# Fitting a minibinder to a bacterial TY-Chap domain

The surface this binder covers centres on an exposed helix of a bacterial TY-Chap central domain-containing protein. A loop rich in hydrophobic residues lies on one side, and a strand leading into an acidic turn lies on the other. The binder, 74 residues long, meets this surface with a sheet, a loop and its first helix.

Target sequence: MGLSPCVSSRLEPDGMLPLFASPEQRVRARIAQCLHEMVDIDTVLMEDDNYRLIRGSAVLYLSIAPWGAREVLVRCTSYVVVGATIDAELMAFLLESNSRVTFGAFSVDEDQDILFEYALIATHANKYELKEAIKAVAKAVDDYDNKIINRWGGETSYKVLFGVDAD

Starting binder: RRSERQRIIDAFAARARERLRRRGYDAAKSFVAIFLIASEDGRELYAIMAFPPGRRRPIVFLGYADTLELEEAR

This is the structural model for those sequences.
Amino acid sequence: MGLSPCVSSRLEPDGMLPLFASPEQRVRARIAQCLHEMVDIDTVLMEDDNYRLIRGSAVLYLSIAPWGAREVLVRCTSYVVVGATIDAELMAFLLESNSRVTFGAFSVDEDQDILFEYALIATHANKYELKEAIKAVAKAVDDYDNKIINRWGGETSYKVLFGVDAD
Amino acid sequence: RRSERQRIIDAFAARARERLRRRGYDAAKSFVAIFLIASEDGRELYAIMAFPPGRRRPIVFLGYADTLELEEAR
């Protein structure tokens, strides 16, 4: 019964189902297109229709969610270093590093993990803006993970997740 | 341990890859994206976007979570 074409066509002017009617659906479709077009990225679709992305040594989490009544938030997060010694010198380094990155910011969470996160209202973002957001987070991870580990210890989230270093 | 939603997503992906294989695409190298697009009368409808290698436009399927049968969208 729910397989009737007539039921689906009642939502469309000429009997065609609108594939992506809501802003969230359109952003999700655009992100799927972006991920397909990006080279050197591995993707895993997660339980809540979000993604885990692997680009080089960077492990990123991409989430898509409603923002208010009509907008869509895209957030890209990475755990840059896990298990570093969080002292005043490292905190100052992260603050200084934030003044140098163009998009996103480092932070330290309640588990003492060092994060990098970039979020944007993506309702009308084009594919370039979405790809650049993902690349910005990946670049920040790649640029800083070893700098932090070499001075304050810890491990990359890639090593924590897979048990080996990235190639 | 997978949730019920993850099991549904995995099943849709496998069925989409089978449909790609039947068309002669390299299903193992194809990207597949899946997300919920409607939830009505206790039924969940998903979109399954399949991108074979070298193809810019996706092949899009629709499927209800309770049957897992794919129908190609136009």

All structures and outcomes here are computed, so every statement about binding rests on a prediction and not on a measurement. Each round makes one mutation in the current lead, the best binder so far, and compares the variant with it.

## The loop beside the target helix

Problem: In round 1, binder Pro58 only grazes target Gln33. What does Pro58 to Glu do?

Solution: The variant is predicted to bind far more weakly and is set aside. It has no reliable modelled pose. Proline restricts the backbone, so it may matter more for the loop's shape than for its faint contact.

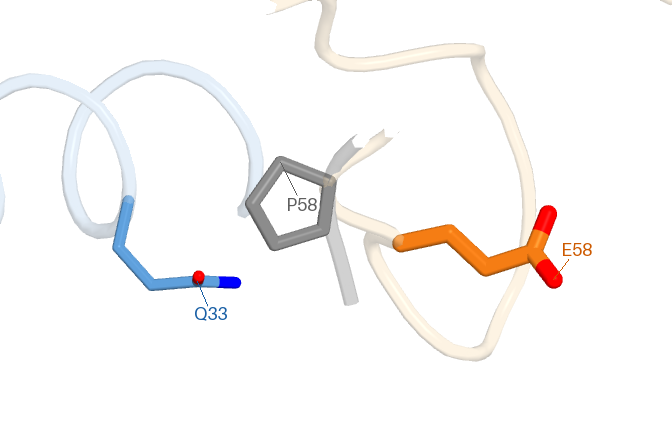
Pro58 to Glu near target Gln33, with the old side chain gray, the new one orange and target residues blue. In every panel, a dashed line is a polar contact in that particular model; only those that persist from model to model count as bonds in the text.

Problem: Round 2 changes Pro52 to Asn in the same loop. With only a light touch on target His36, can this proline be replaced?

Solution: The mutation is expected to hurt badly, and Pro52 stays. Again no convincing complex emerges. The proline may help position its neighbour, binder Phe51, against the target helix.

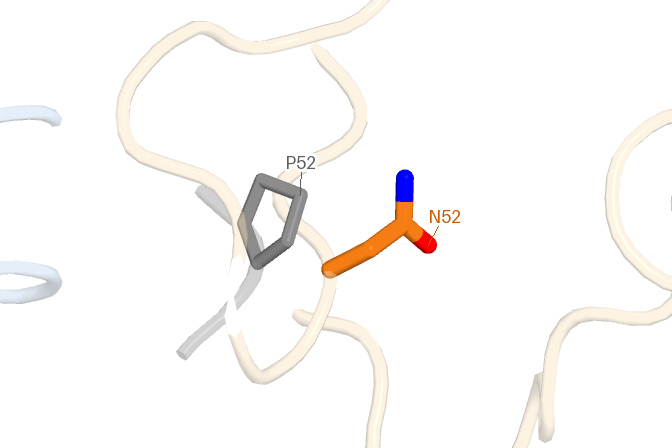
Pro52 to Asn, with no target residue close enough to draw.

Problem: Binder Arg55 hydrogen-bonds to target His36 through its backbone. What follows when round 3 reverses its charge, Arg55 to Glu?

Solution: This variant is predicted to bind more tightly and becomes the current lead. The backbone bond remains, and the side chain gains no contact. One possible reason is electrostatic: the binder's loop is rich in arginine, and an acid may ease repulsion within it or with the target's Lys127.

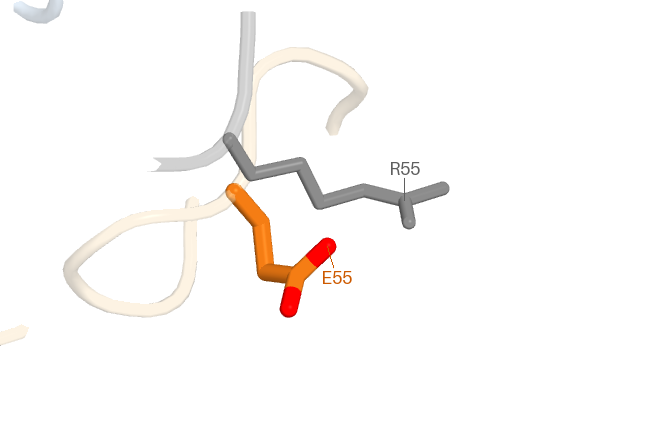
Arg55 to Glu, with no target residue within drawing range.

Problem: Round 4 puts a neutral polar residue there, Glu55 to Asn. How does it compare with the glutamate, whose backbone bonds to target His36?

Solution: Much weaker binding is predicted, so Glu55 is kept. The backbone bond survives, and the contacts do not explain the drop. Since glutamate outranks both arginine and asparagine, negative charge itself may be what counts.

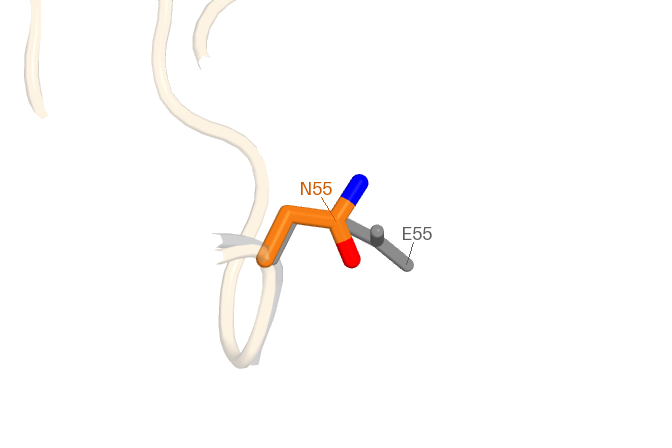
Glu55 to Asn, with no target residue near enough to show.

## In and around the sheet

Problem: Binder Ala47, on the second strand, rests against target Phe20. What does an aromatic ring bring in round 5, Ala47 to Phe?

Solution: It is expected to hurt considerably and is dropped. The binder shifts, and Phe47 lies against target Met16 and Leu17 instead. Binder Leu36 gains a backbone hydrogen bond to target Gln25, and binder Ile37 reaches target Pro18, but binder Phe35 and Met49 both lose target Phe20. The ring probably crowds out a shared hydrophobic cluster that the new contacts cannot replace.

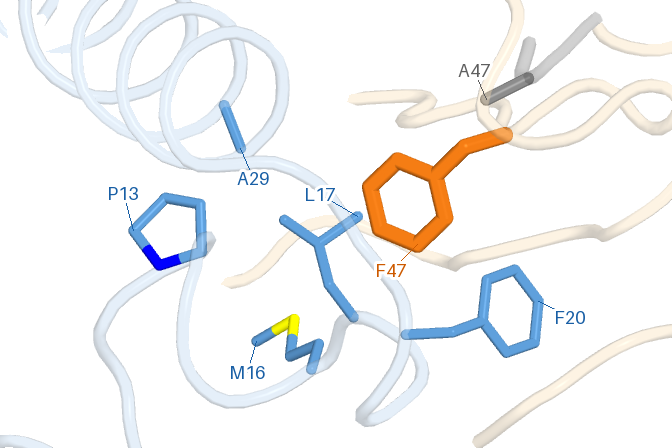
Ala47 to Phe with target Pro13, Met16, Leu17, Phe20 and Ala29.

Problem: Binder Phe51 lies across target Ala32, Gln33 and His36. How does the larger ring of round 6, Phe51 to Trp, fare?

Solution: The prediction is for far weaker binding, and the current lead stands. The variant cannot be placed with confidence. Tryptophan may be too broad for a site that fits phenylalanine closely.

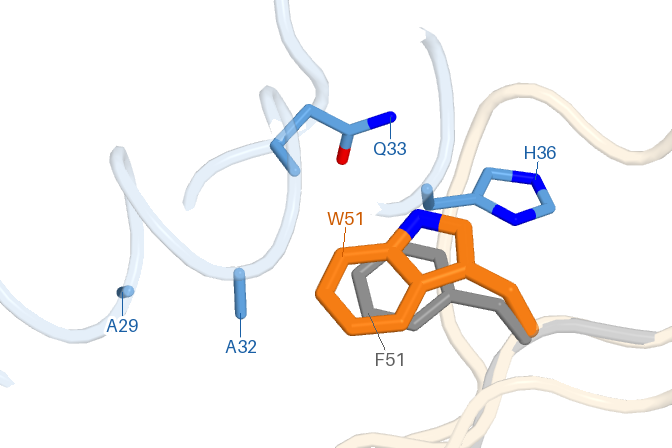
Phe51 to Trp with target Ala29, Ala32, Gln33 and His36.

Problem: Binder Glu44, also on the second strand, has no lasting contact with the target. What comes of Glu44 to Arg in round 7?

Solution: Predicted binding is essentially unchanged, so Glu44 remains. Arginine finds no steady partner either. Elsewhere, binder Ile9 meets target Leu45 and binder Glu71 meets target Leu3, without evident benefit. This position appears to accept either charge.

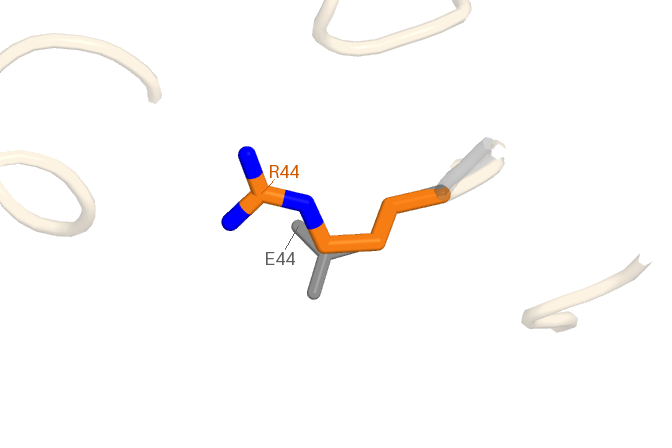
Glu44 to Arg, with no target residue close enough to draw.

Problem: On the first strand, binder Ala33 just brushes target Ala32 and Tyr51. What happens with Ala33 to Glu in round 8?

Solution: The variant is predicted to bind much more weakly and is discarded. No dependable pose is found. Glutamate would probably push both bulk and charge into a tight space, where losing its surrounding water is costly.

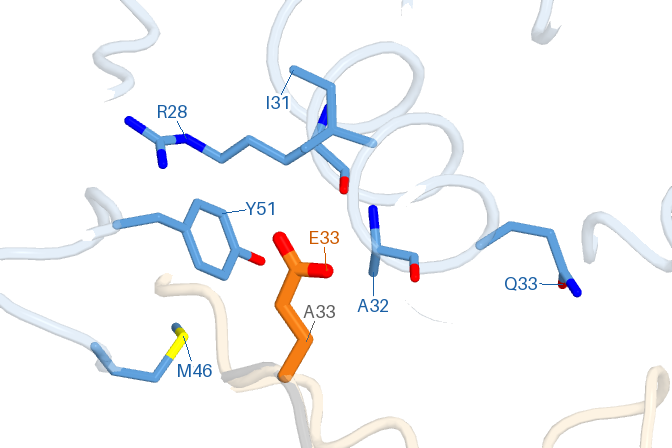
Ala33 to Glu with target Arg28, Ile31, Ala32, Gln33, Met46 and Tyr51.

Problem: Binder Met49 nestles against target Phe20, Ala29 and Ala32. Round 9 keeps it hydrophobic with Met49 to Val; what is the effect?

Solution: This mutation is expected to hurt severely, and methionine stays. The binder's placement becomes uncertain. Valine suits strands, but it is short and branched, and may lack the reach to fill this space.

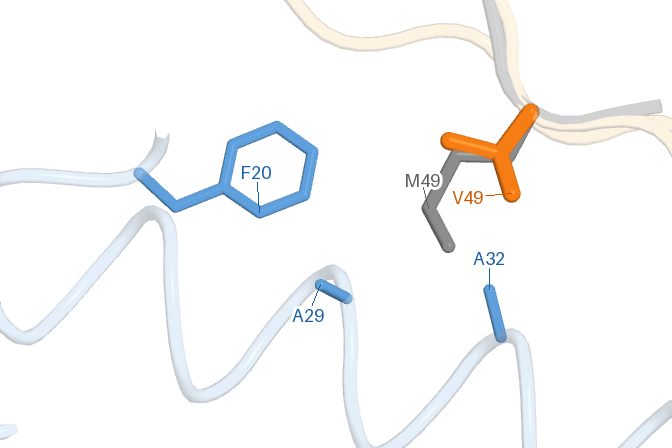
Met49 to Val with target Phe20, Ala29 and Ala32.

## Contacts with the acidic turn and the target helix

Problem: Binder Arg5, in the first helix, forms a salt bridge with target Asp49. How does Arg5 to Lys compare in round 10?

Solution: The two are predicted to bind about equally, and Arg5 is retained. Lysine keeps the salt bridge and adds a hydrogen bond to the backbone of target Glu47. Either positive side chain seems to serve here.

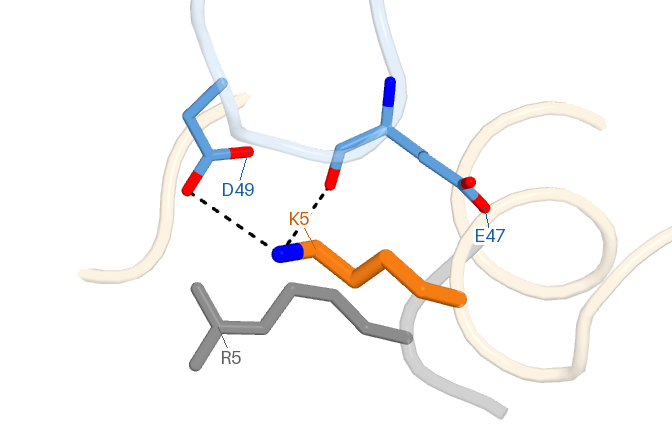
Arg5 to Lys with target Glu47 and Asp49.

Problem: Round 11 returns to the ring that covers target Ala32, Gln33 and His36. What does a small polar residue do there, Phe51 to Asn?

Solution: Far weaker binding is expected, so Phe51 stays. The model offers no trustworthy arrangement of the pair. Asparagine gives up the ring's flat hydrophobic face; together with tryptophan, it suggests that both size and chemistry matter here.

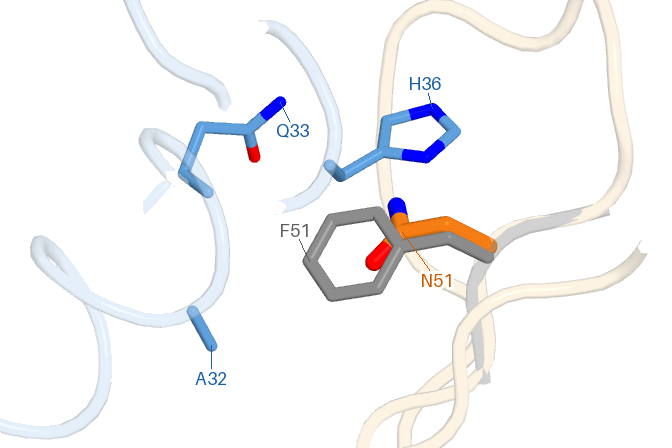
Phe51 to Asn with target Ala32, Gln33 and His36.

Problem: Binder Gln6 makes glancing contact with target Met46 and Glu47. What changes with Gln6 to Leu in round 12?

Solution: The mutation is expected neither to help nor to hurt, and it is not carried forward. Leucine settles against target Glu47. A hydrophobic side chain probably earns little beside such a polar partner.

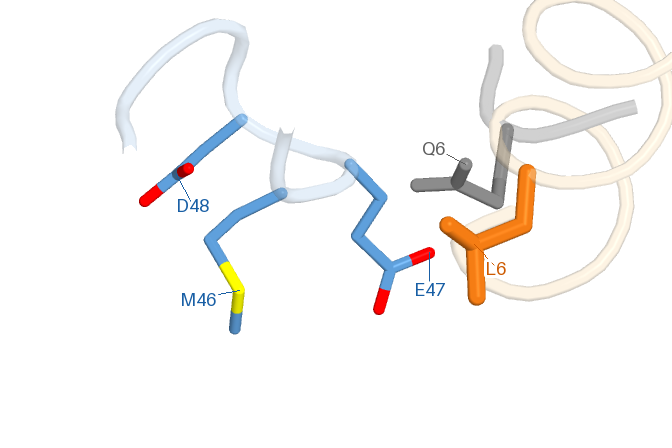
Gln6 to Leu with target Met46, Glu47 and Asp48.

## The loop's charged residues

Problem: Binder Arg56 makes a backbone hydrogen bond to target Gln33. How does Arg56 to Trp fare in round 13?

Solution: It is predicted to bind more weakly, and arginine is kept. Tryptophan preserves the backbone bond, and it both leans on target Glu37 and hydrogen-bonds to it. Even so, a positive charge may suit that acidic neighbour better than a bulky neutral ring.

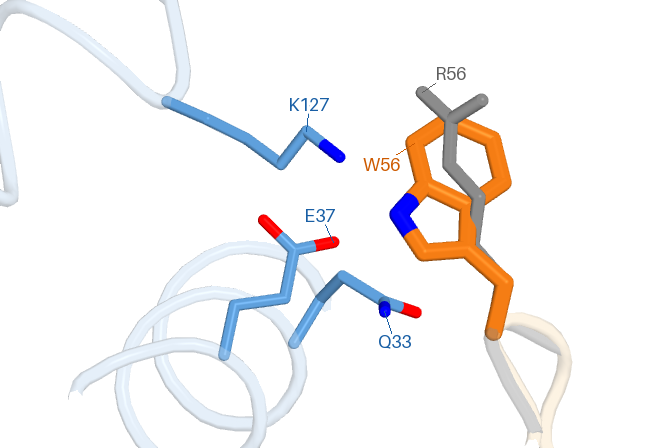
Arg56 to Trp with target Gln33, Glu37 and Lys127.

Problem: Round 14 shortens the acid whose backbone bonds to target His36. What does Glu55 to Asp do?

Solution: Tighter binding is predicted, and this variant becomes the current lead. The backbone bond holds, while new contacts appear far away: binder Ser3 hydrogen-bonds to target Asp48, binder Arg5 rests against that same residue, and binder Gln6 bonds to the backbone of target Met46.

Aspartate may favour a loop shape that seats the whole binder better. Asparagine is nearly the same size yet fared poorly, so shortness alone is unlikely to be the reason.

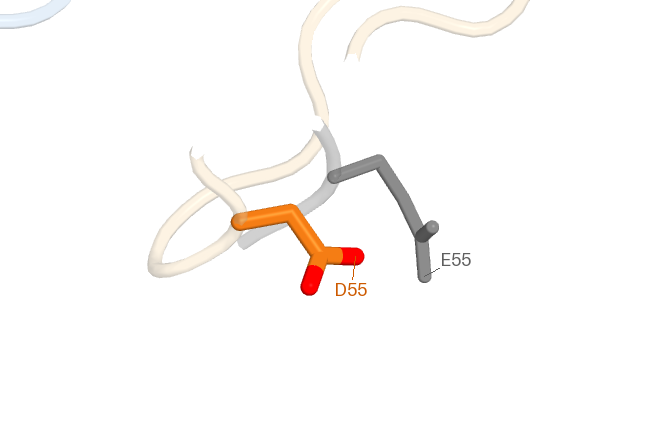
Glu55 to Asp, with no target residue within drawing range.

## The second strand

Problem: Binder Arg43 holds no steady contact with the target. What results from Arg43 to Glu in round 15?

Solution: The mutation is expected to hurt greatly and is rejected. No credible pose remains, which the contacts do not explain. Binder Glu40, Asp41 and Glu44 are close in sequence, so another acid might destabilise this part of the fold.

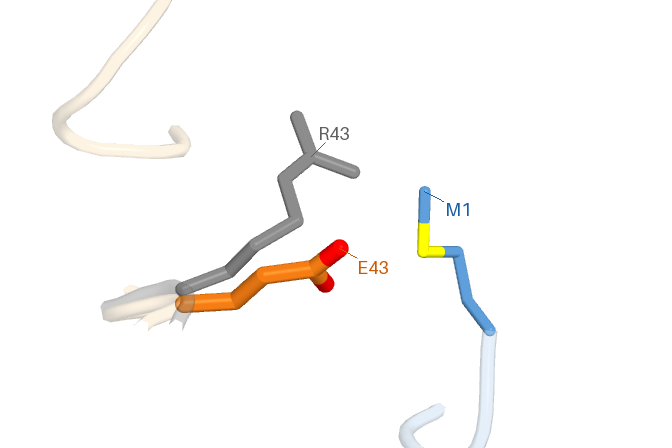
Arg43 to Glu with target Met1.

Problem: In the current lead, binder Met49 sits against target Phe20 and Ala29. How does round 16, Met49 to Tyr, turn out?

Solution: This variant is predicted to bind far more weakly, so Met49 stays. Its position on the target is unresolved. With both short valine and bulky tyrosine disfavoured, the site seems to need methionine's slim, flexible reach.

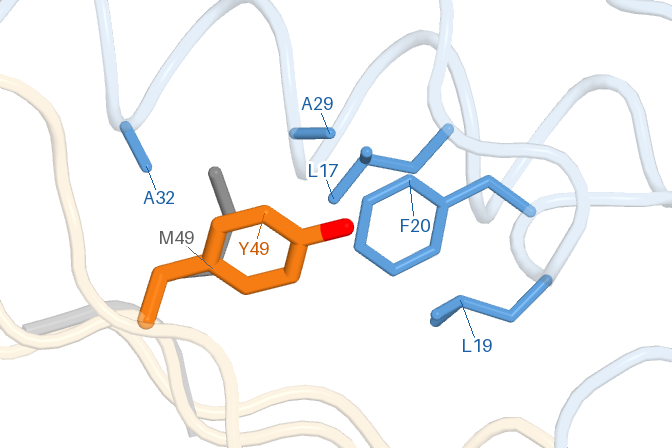
Met49 to Tyr with target Leu17, Leu19, Phe20, Ala29 and Ala32.

## What this target wants

The best design comes from round 14 and differs from the start only by Arg55 to Asp, reached by way of glutamate. It is predicted to bind far more tightly than the starting binder, with a confidently modelled interface.

Final binder: RRSERQRIIDAFAARARERLRRRGYDAAKSFVAIFLIASEDGRELYAIMAFPPGDRRPIVFLGYADTLELEEAR

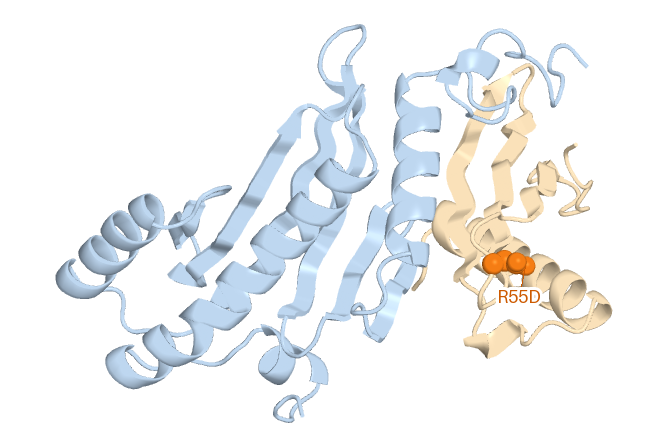
The whole final complex, with the target pale blue, the binder pale orange and the changed side chain as orange spheres.

The predictions favour a closely fitted hydrophobic sheet. Binder Phe35, Ile37, Ala47 and Met49 gather around target Phe20, while binder Phe31 and Phe51 cover target Ala32 and His36. Of the residues tried, they prefer phenylalanine at binder position 51, methionine at 49 and alanine at 33 and 47.

In the binder's loop, they favour an acid at 55, especially aspartate, and prolines at 52 and 58. Arginine is preferred at 56, where it forms a salt bridge with target Glu37 in the final model, despite lying near target Lys127. In the binder's first helix, either arginine or lysine at 5 pairs with target Asp49, and leucine at 6 offers no predicted gain.

The changes to avoid are added bulk or charge in the packed centre, smaller replacements for binder Met49 or Phe51, and an acid in place of binder Arg43. Few contacts do not make a position free to change, and extra contacts do not guarantee tighter predicted binding.